# Substitutions in a minibinder against a DUF177 protein

The target was a DUF177 domain-containing protein from Actinomycetota, possibly just one domain of it.

Target sequence: MSSKHSFIIGITRLRKDPGSVMSFELSGTITDLKVVSSYVKDDQIIEVSGVAESVHGGILISGEVSTKWEGECRRCLNPTFGIMRIPVRELYERAGPESELSSQDDTYSYSGAIIDLQEMVKDQVLLELPLAPLCKDDCRGLCVNCGADLNLGPCECEDAAIDPRWAGLDILADKDR

Starting binder: NLEEETMIKLENLRRNGRRRSFRRIKRLFYRYLRRKGVSDEEIKRLMKKIDEYLERLRRRRRQ

The predicted pose of the binder on its target:
């Protein structure tokens, strides 16, 4: 089942009163918010708060999207998590019969007396999710020989004097070291 | 590197959810990069890379 539409703002009063504003505090969930190594859980609350303002051209949404993300450390694979707080400022224009024209392509749209912020929230969260998170800045990662978590101490690979051939392969380990 | 990360994020955004116009994608990335403190010169370079990618994608889809 898709997420409930909890990111909806009623805007009847804003539409009637040019220059008017209203504050909002919304919360909800969005499913399938993930990238390669991080995600927002399907049942994780996403909060959106701010101000909606009636302006020339539509409704201006100014505020903040916040939620918790989870993932795997790129070096040691331990669970990693964090909080994101994303400032947003987005114009919503009334959808018209010519909405297929590209003239409204760079803004969001609404129809009727509501605005659903879900698409904007999804865009911001997907862009903000880290591609290769670290559990901590100085994560030591896993031993290449036995897979031990070097953050817990040295492993027992004492017979593994570094073969000169393998020492050269560190150049291939990318810039993550 | 920042360029590789940017292009991966671009692909993730393009593939996830509803189709987004190229202008909305570019605005999202511009604001994201500025928020992350990326220099104006580097943003300009990255936005050109994004433009080139999106233009190639548009040509393939329209043919």
């Amino acid at each position: 089942m898709s997420s409930k539409h909890s990111f909806i703002i009623g805007i009847t009063r804003l539409r009637k009163d040019p220059g008017s504003v209203m504050s909002f505090e919304l919360s909800g969930t969005i499913t399938d918010l993930k990238v390669v190594s991080s995600y927002v859980k399907d049942d994780q609350i996403i909060e959106v708060s701010g101000v909606a303002e009636s302006v020339h051209g539509g409704i201006l949404i100014s505020g903040e999207v916040s939620t918790k993300w989870e993932g795997e450390c790129r070096r040691c694979l331990n669970p990693t998590f964090g909080i994101m707080r994303i400032p947003v400022r987005e114009l919503y224009e009334r959808a018209g019969p010519e909405s297929e024209l590209s003239s409204q392509d760079d803004t969001y749209s609404y129809s009727g007396a509501i605005i659903d912020l879900q698409e904007m929230v999804k865009d911001q969260v997907l862009l903000e999710l880290p591609l290769a998170p670290l559990c901590k800045d100085d994560c030591r990662g896993l031993c290449v020989n036995c897979g031990a978590d070097l953050n817990l101490g040295p492993c027992e690979c004492e017979d593994a004097a570094i073969d000169p051939r393998w020492a050269g392969l560190d150049i291939l380990a990318d810039k993550d070291r | 590197n920042l360029e590789e990360e940017t292009m991966i994020k671009l692909e993730n955004l393009r593939r996830n959810g509803r189709r987004r116009s190229f202008r909305r994608i570019k605005r999202l990335f511009y604001r994201y990069l500025r928020r992350k403190g990326v220099s104006d010169e580097e943003i300009k370079r990255l936005m050109k890379k994004i433009d080139e990618y999106l233009e190639r994608l548009r040509r393939r889809r329209r043919q």

Nothing here was measured in a lab: every structure and outcome is a computed prediction.

## The two helices and their target contacts

Variant Arg24Lys/Leu28Tyr was predicted to be a badly compromised binder relative to the starting design, the first incumbent. On helix 2, Arg24 had paired with target Glu119, hydrogen-bonded to the Thr107 backbone and rested against Tyr108, while Leu28 lay against target Asp123. The variant could not be placed reliably, so lost hydrogen bonding and crowding by tyrosine were only possible explanations.

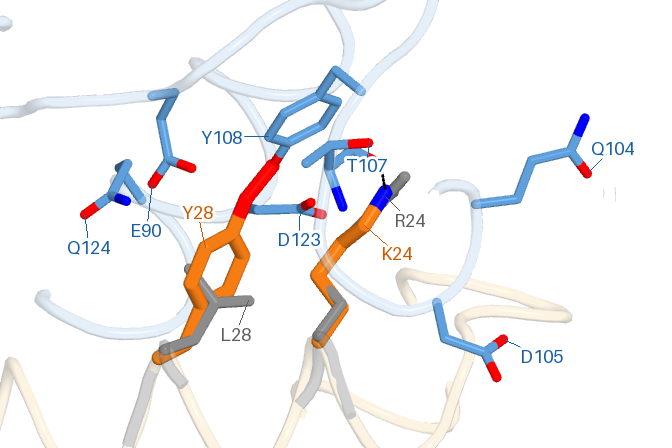
Arg24Lys and Leu28Tyr near target Thr107, Tyr108 and Asp123, with old side chains gray, new ones orange and target residues blue. The close-ups each come from a single predicted structure, whose polar contacts are dashed; a bond that most other predictions lack is treated as absent in the text.

For this binder, Ile8Trp/Gly17Tyr was predicted to hinder binding. Tryptophan on helix 1 kept isoleucine's contact with target Leu131 and also reached Val35 and Val36. Tyr17 only grazed the target, and neighbouring Asn16 lost target Leu126. Replacing a flexible glycine may have strained the loop, offsetting the extra hydrophobic contact.

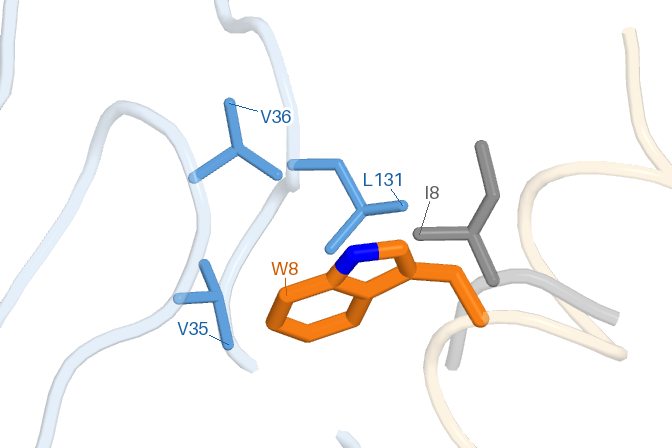
Ile8Trp beside target Val35, Val36 and Leu131.

The modelled interaction of Arg27Met/Lys36Glu lost much of the incumbent's strength. Methionine gave up arginine's salt bridge to target Glu90 and its hydrogen bond to the Asp106 backbone. Glu36 turned a salt bridge with target Glu128 into a meeting of like charges. Both probably suited this acidic surface poorly.

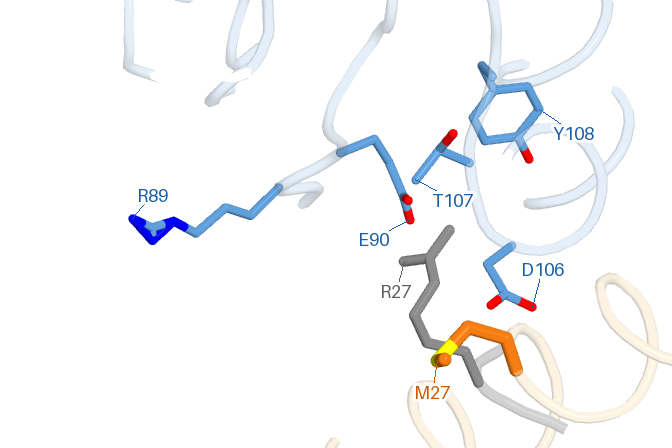
Arg27Met near target Glu90 and Asp106.

With Glu5Asp/Arg24Gln/Tyr32Lys applied, predicted binding fell sharply, and no dependable complex emerged. Glu5 had touched target Leu131, and Tyr32 had lain against target Leu127 and Glu128. Neutral glutamine could not replace Arg24's salt bridge, a plausible cost, though the three substitutions could not be separated.

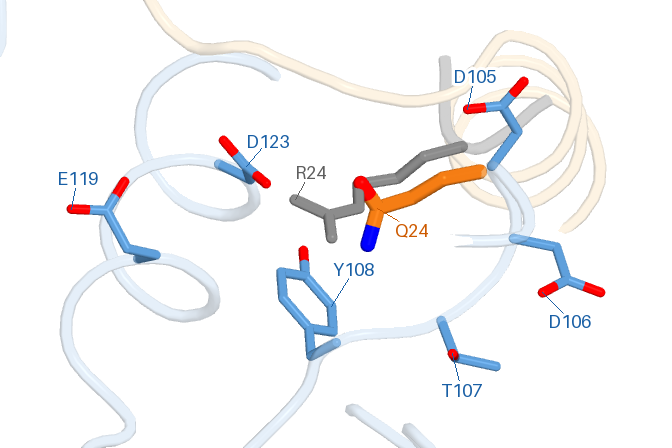
Arg24Gln near target Thr107, Tyr108 and Glu119.

Under Lys9Gln/Arg23Gln/Tyr32Phe, the predicted interaction was strongly disfavoured. Lys9 had hydrogen-bonded to the backbone of target Leu127 and Leu129, whereas glutamine held only Leu127. Gln23 and Phe32 kept their predecessors' contacts. The missing bond, or the removal of two positive charges facing an acidic target, may have mattered.

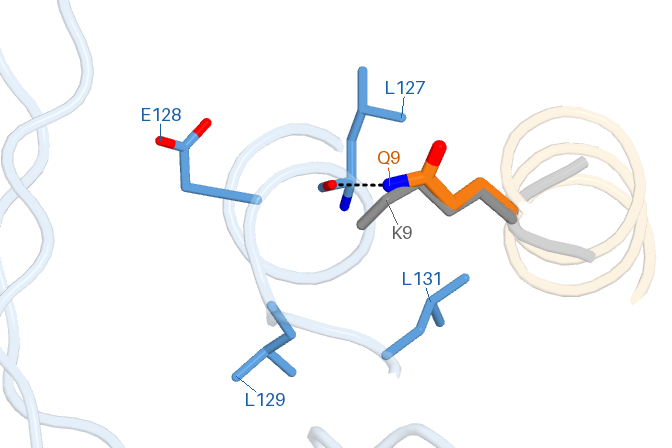
Lys9Gln beside target Leu127, Leu129 and Leu131.

For Glu5Ile/Arg23Gln/Arg35Ile, the computed consequence was a loss of binding strength. Ile5 and Gln23 still touched target Leu131 and Asp106, respectively. Ile35 stayed against target Pro87 but could not form arginine's salt bridge to Glu128, the likeliest cost. The binder's Tyr32 also lost contact with that glutamate.

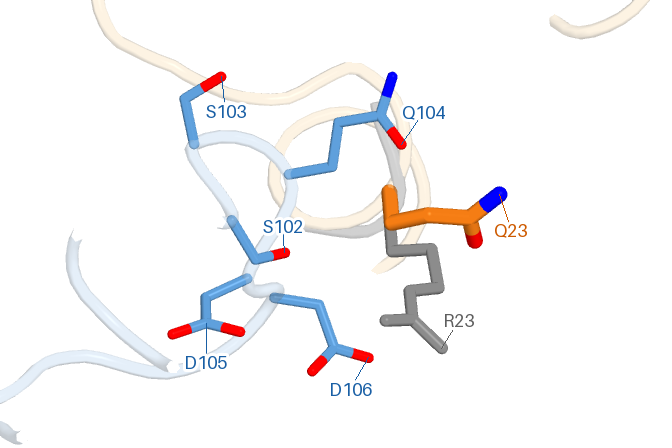
Arg23Gln near target Asp105 and Asp106.

Variant Lys9Arg/Phe29Met behaved as an improved binder in the predictions and became the incumbent. Arg9 retained both backbone hydrogen bonds and the contact with target Leu131, while Met29 merely brushed target Leu127, where phenylalanine had packed. Binder Leu13 shifted from target Leu126 to Leu127, and binder Arg35 gained a hydrogen bond to target Gln124. The pair may have let the helices settle better, but neither substitution was tested alone.

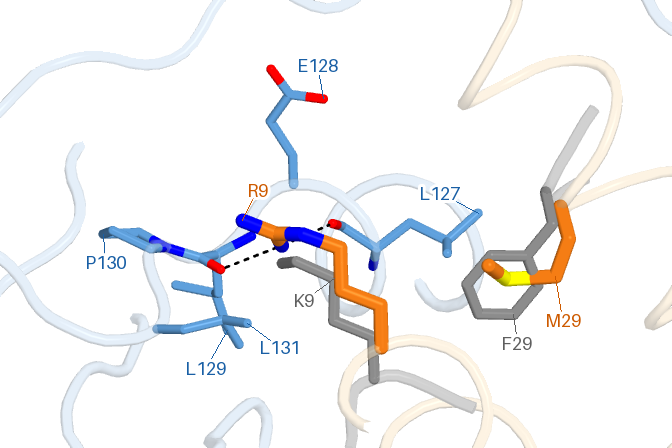
Lys9Arg and Phe29Met along the target stretch from Leu127 to Leu131.

## Helix 1 and the connecting loop

Ile8Gln/Leu13Phe/Asn16Asp was expected to hinder binding. Gln8 put a polar group against target Leu131, and Phe13 kept leucine's contacts with target Asp123 and Leu127. Asp16 added a salt bridge to target Lys122, but binder Arg18 now sat close to that same positive charge, and binder Arg35 lost its bond to target Gln124.

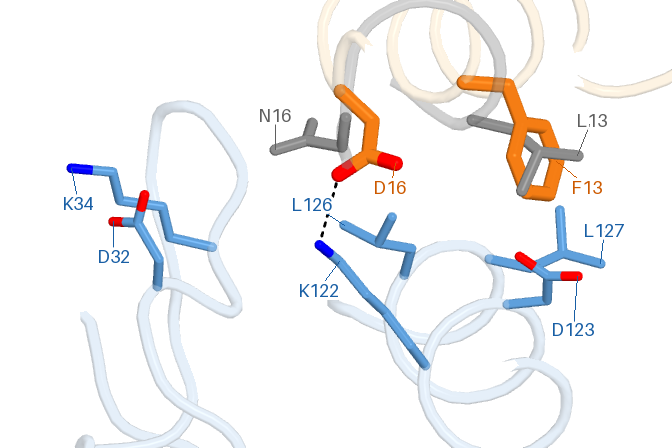
Leu13Phe and Asn16Asp near target Lys122, Asp123, Leu126 and Leu127.

The Glu4Arg/Ile8Gln/Leu13Phe variant also lost predicted strength against the incumbent. Position 4 made no lasting contact before or after. Phe13 additionally reached target Leu126, but the binder's Glu5 and Arg35 let go of target Leu131 and Gln124, respectively. Two setbacks sharing Ile8Gln and Leu13Phe suggested that at least one fitted these leucines poorly.

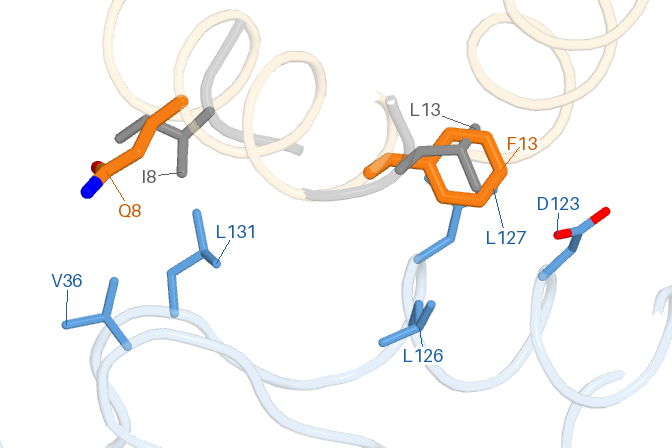
Leu13Phe and Ile8Gln near target Leu126, Leu127 and Leu131.

When Asn16Asp/Arg23Ala was applied, predicted binding stayed about flat, and the incumbent stood. Asp16 again paired with target Lys122 while staying against Leu126, and even little Ala23 touched target Asp105 and Asp106. Either arginine was dispensable here or the new salt bridge made up for it.

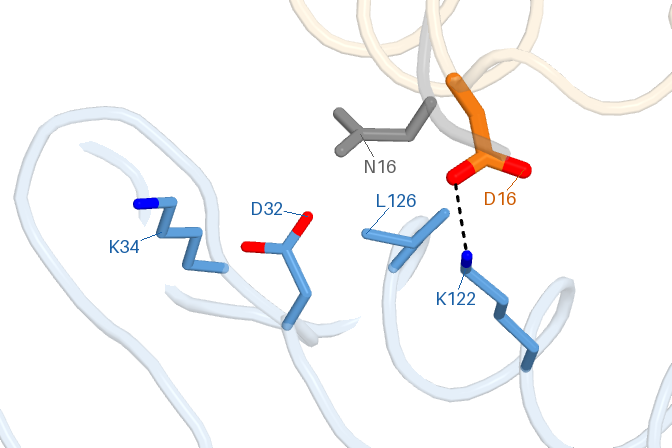
Asn16Asp beside target Lys122 and Leu126.

Under Arg9Tyr/Leu13Phe, the computed interaction was heavily disfavoured, with no trustworthy binding position. Phe13 had appeared in milder setbacks, which cast suspicion on Tyr9. A rigid, neutral ring probably could not reproduce arginine's two hydrogen bonds to the target backbone.

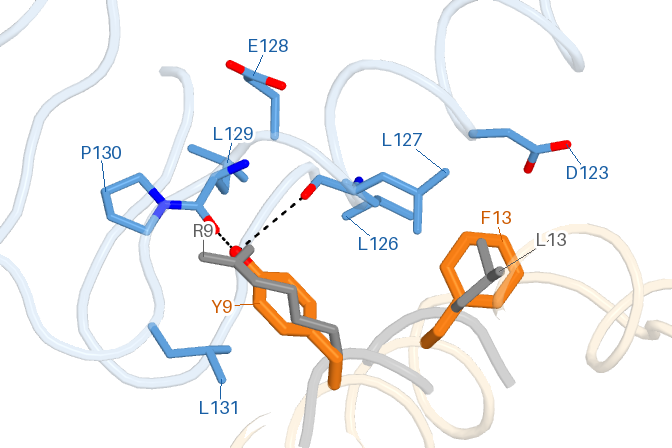
Arg9Tyr and Leu13Phe near target Leu127, Leu129 and Leu131.

Asn16Gln/Ser21His made no real difference to predicted binding and was not kept. The longer Gln16 touched target Lys122 as well as Leu126. His21 lost serine's hydrogen bond to the target's Asp105 backbone, and binder Arg20 lost its salt bridge to target Asp123. Added contacts may have compensated, or those loop bonds contributed little.

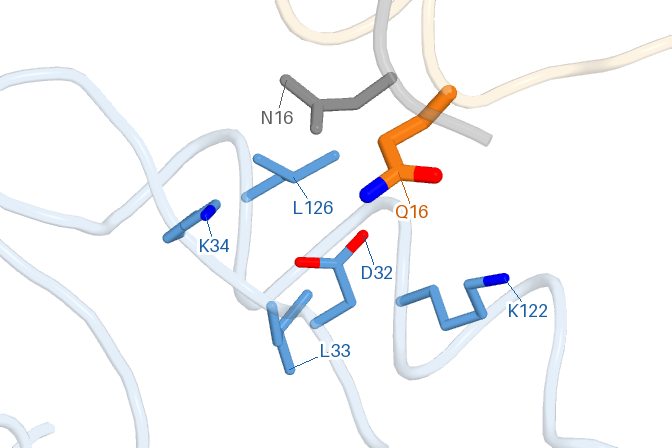
Asn16Gln near target Lys122 and Leu126.

## The charged surfaces of the loop and helix 2

Variant Arg18Met/Arg31Leu/Arg35Gln was modelled as a compromised binder. Position 18 went from grazing target Lys122 to no steady contact. Leu31 dropped arginine's salt bridge to target Glu90 and its hydrogen bond to the Arg89 backbone. Gln35 kept target Pro87 but lost the bonds to Gln124 and Glu128, echoing the earlier isoleucine and suggesting that this position needed its charge.

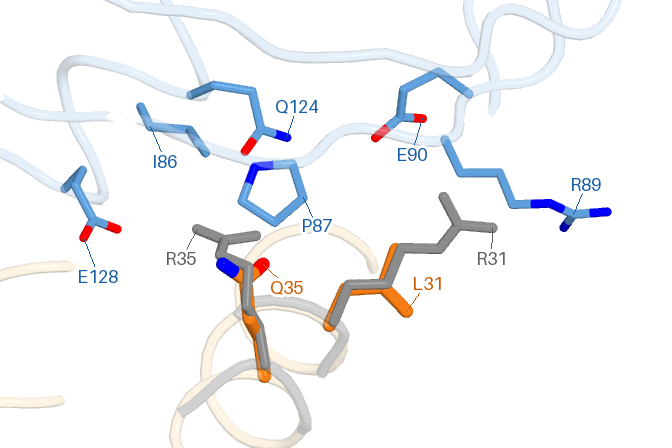
Arg35Gln and Arg31Leu near target Pro87, Glu90, Gln124 and Glu128.

For this binder, Asn16Asp/Arg18Glu/Arg31Asp was predicted to help binding, and all three were carried forward as the incumbent. Asp16 formed its salt bridge with target Lys122, now without a positive Arg18 nearby, which may have made the bridge worth more. Yet Glu18 sat near target Glu119, and Asp31 traded arginine's bonds for a like-charge approach to target Glu90. The contacts therefore explained the gain only partly. They did suggest that Arg31's bonds were expendable.

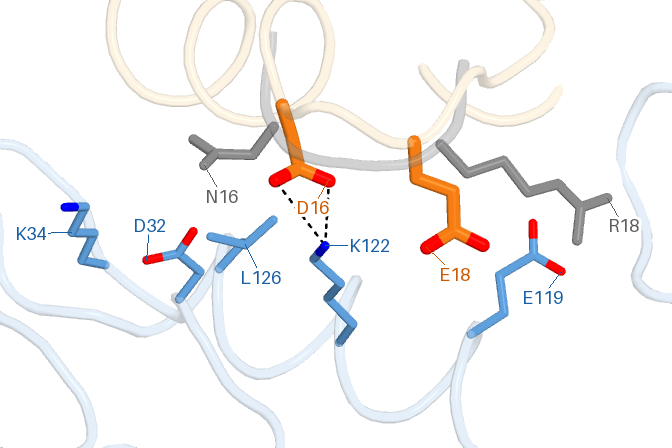
Asn16Asp and Arg18Glu near target Glu119, Lys122 and Leu126.

The predicted interaction of Ile8Thr/Arg23Gln/Tyr32Gly was weaker than the incumbent's. Thr8 still touched target Leu131, while Gln23 kept target Asp106 but not Asp105. Gly32 left target Leu127 largely without tyrosine's cover, and binder Lys36 lost its salt bridge to target Glu128. Glycine may also have loosened helix 2.

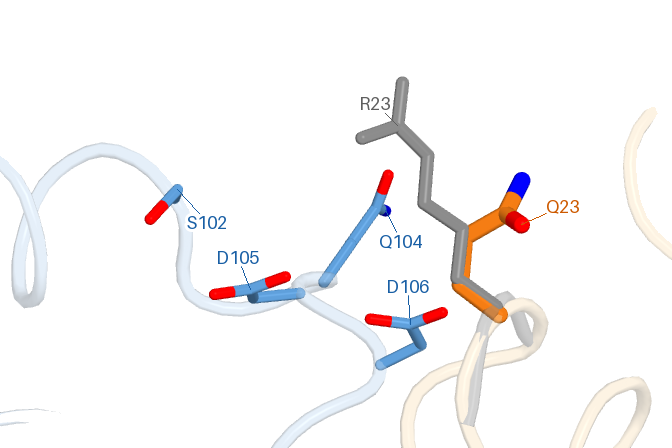
Arg23Gln beside target Asp105 and Asp106.

With Asn12Trp/Ser21Tyr/Arg24Lys, expected binding went down. Trp12 extended asparagine's contact with target Val35 to Leu129 and Leu131, but binder Arg9 lost Leu131. Tyr21 gave up the hydrogen bond to target Asp105. Lys24 preserved the salt bridge to target Glu119 but not the bond to the Thr107 backbone, hinting that arginine offered more than charge.

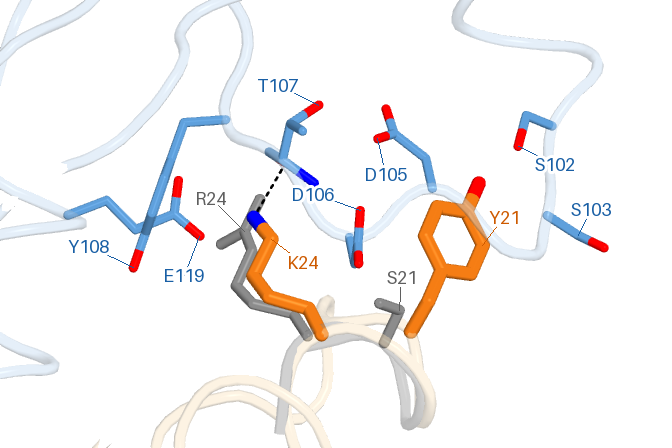
Arg24Lys and Ser21Tyr near target Asp105, Thr107 and Glu119.

Under Arg23Asn/Leu28Glu, the predicted interaction was severely disfavoured, and the binder could not be positioned with confidence. Arg23 had touched target Asp105 and Asp106, though alanine had earlier been tolerated there alongside Asn16Asp. Glu28 was the stronger suspect, since it would put a negative charge where leucine had rested against target Asp123.

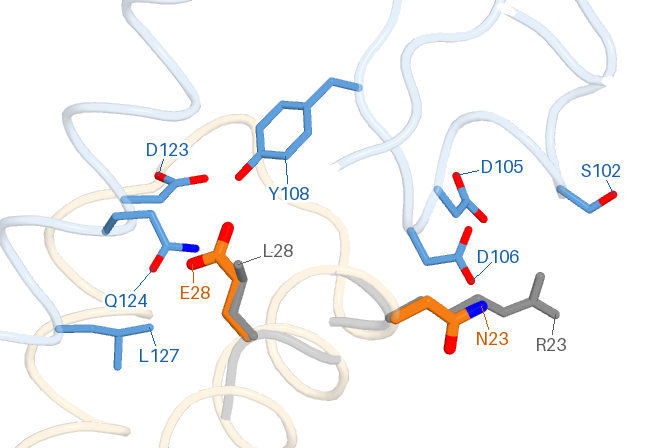
Arg23Asn and Leu28Glu, laid onto the earlier design's pose, near target Asp105, Asp106 and Asp123.

## The whole interface

The best design overall carried Lys9Arg, Asn16Asp, Arg18Glu, Phe29Met and Arg31Asp. It had a confidently modelled interface and was predicted to bind better than the starting design.

Final binder: NLEEETMIRLENLRRDGERRSFRRIKRLMYDYLRRKGVSDEEIKRLMKKIDEYLERLRRRRRQ

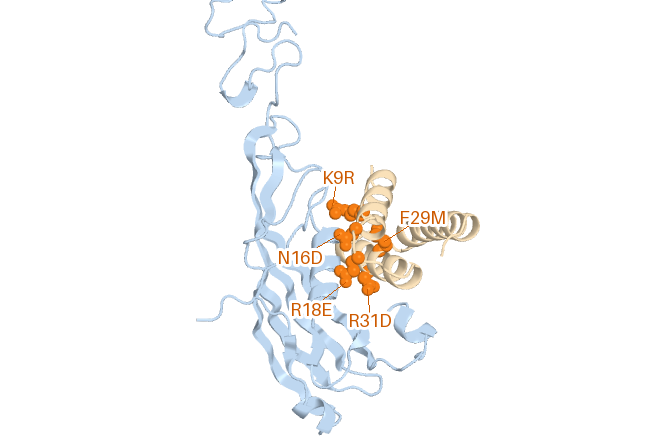
The final complex, with the target pale blue, the binder pale orange and side chains that differ from the start as orange spheres.

Because substitutions always came in groups, the preferences at individual positions are inferences. Against the target's hydrophobic stretch from Leu126 to Leu131, the predictions favoured binder Ile8, Leu13 and Tyr32, with arginine at position 9 bonding to the exposed backbone. Larger aromatics on helix 1 added contacts but never appeared in an improved variant.

Against the acidic surface, they favoured long, positive side chains: binder Arg24 for target Glu119 and the Thr107 backbone, Arg27 for target Glu90, and Arg35 and Lys36 for target Glu128. More positive charge was not always preferred. Around target Lys122, the favoured loop had acids at positions 16 and 18, and position 31 accepted aspartate in that combination.

The predictions argued against a neutral residue at binder position 9, replacing Arg24 even with lysine, putting bulk or negative charge in place of Leu28, and removing the positive charges that face target Glu128.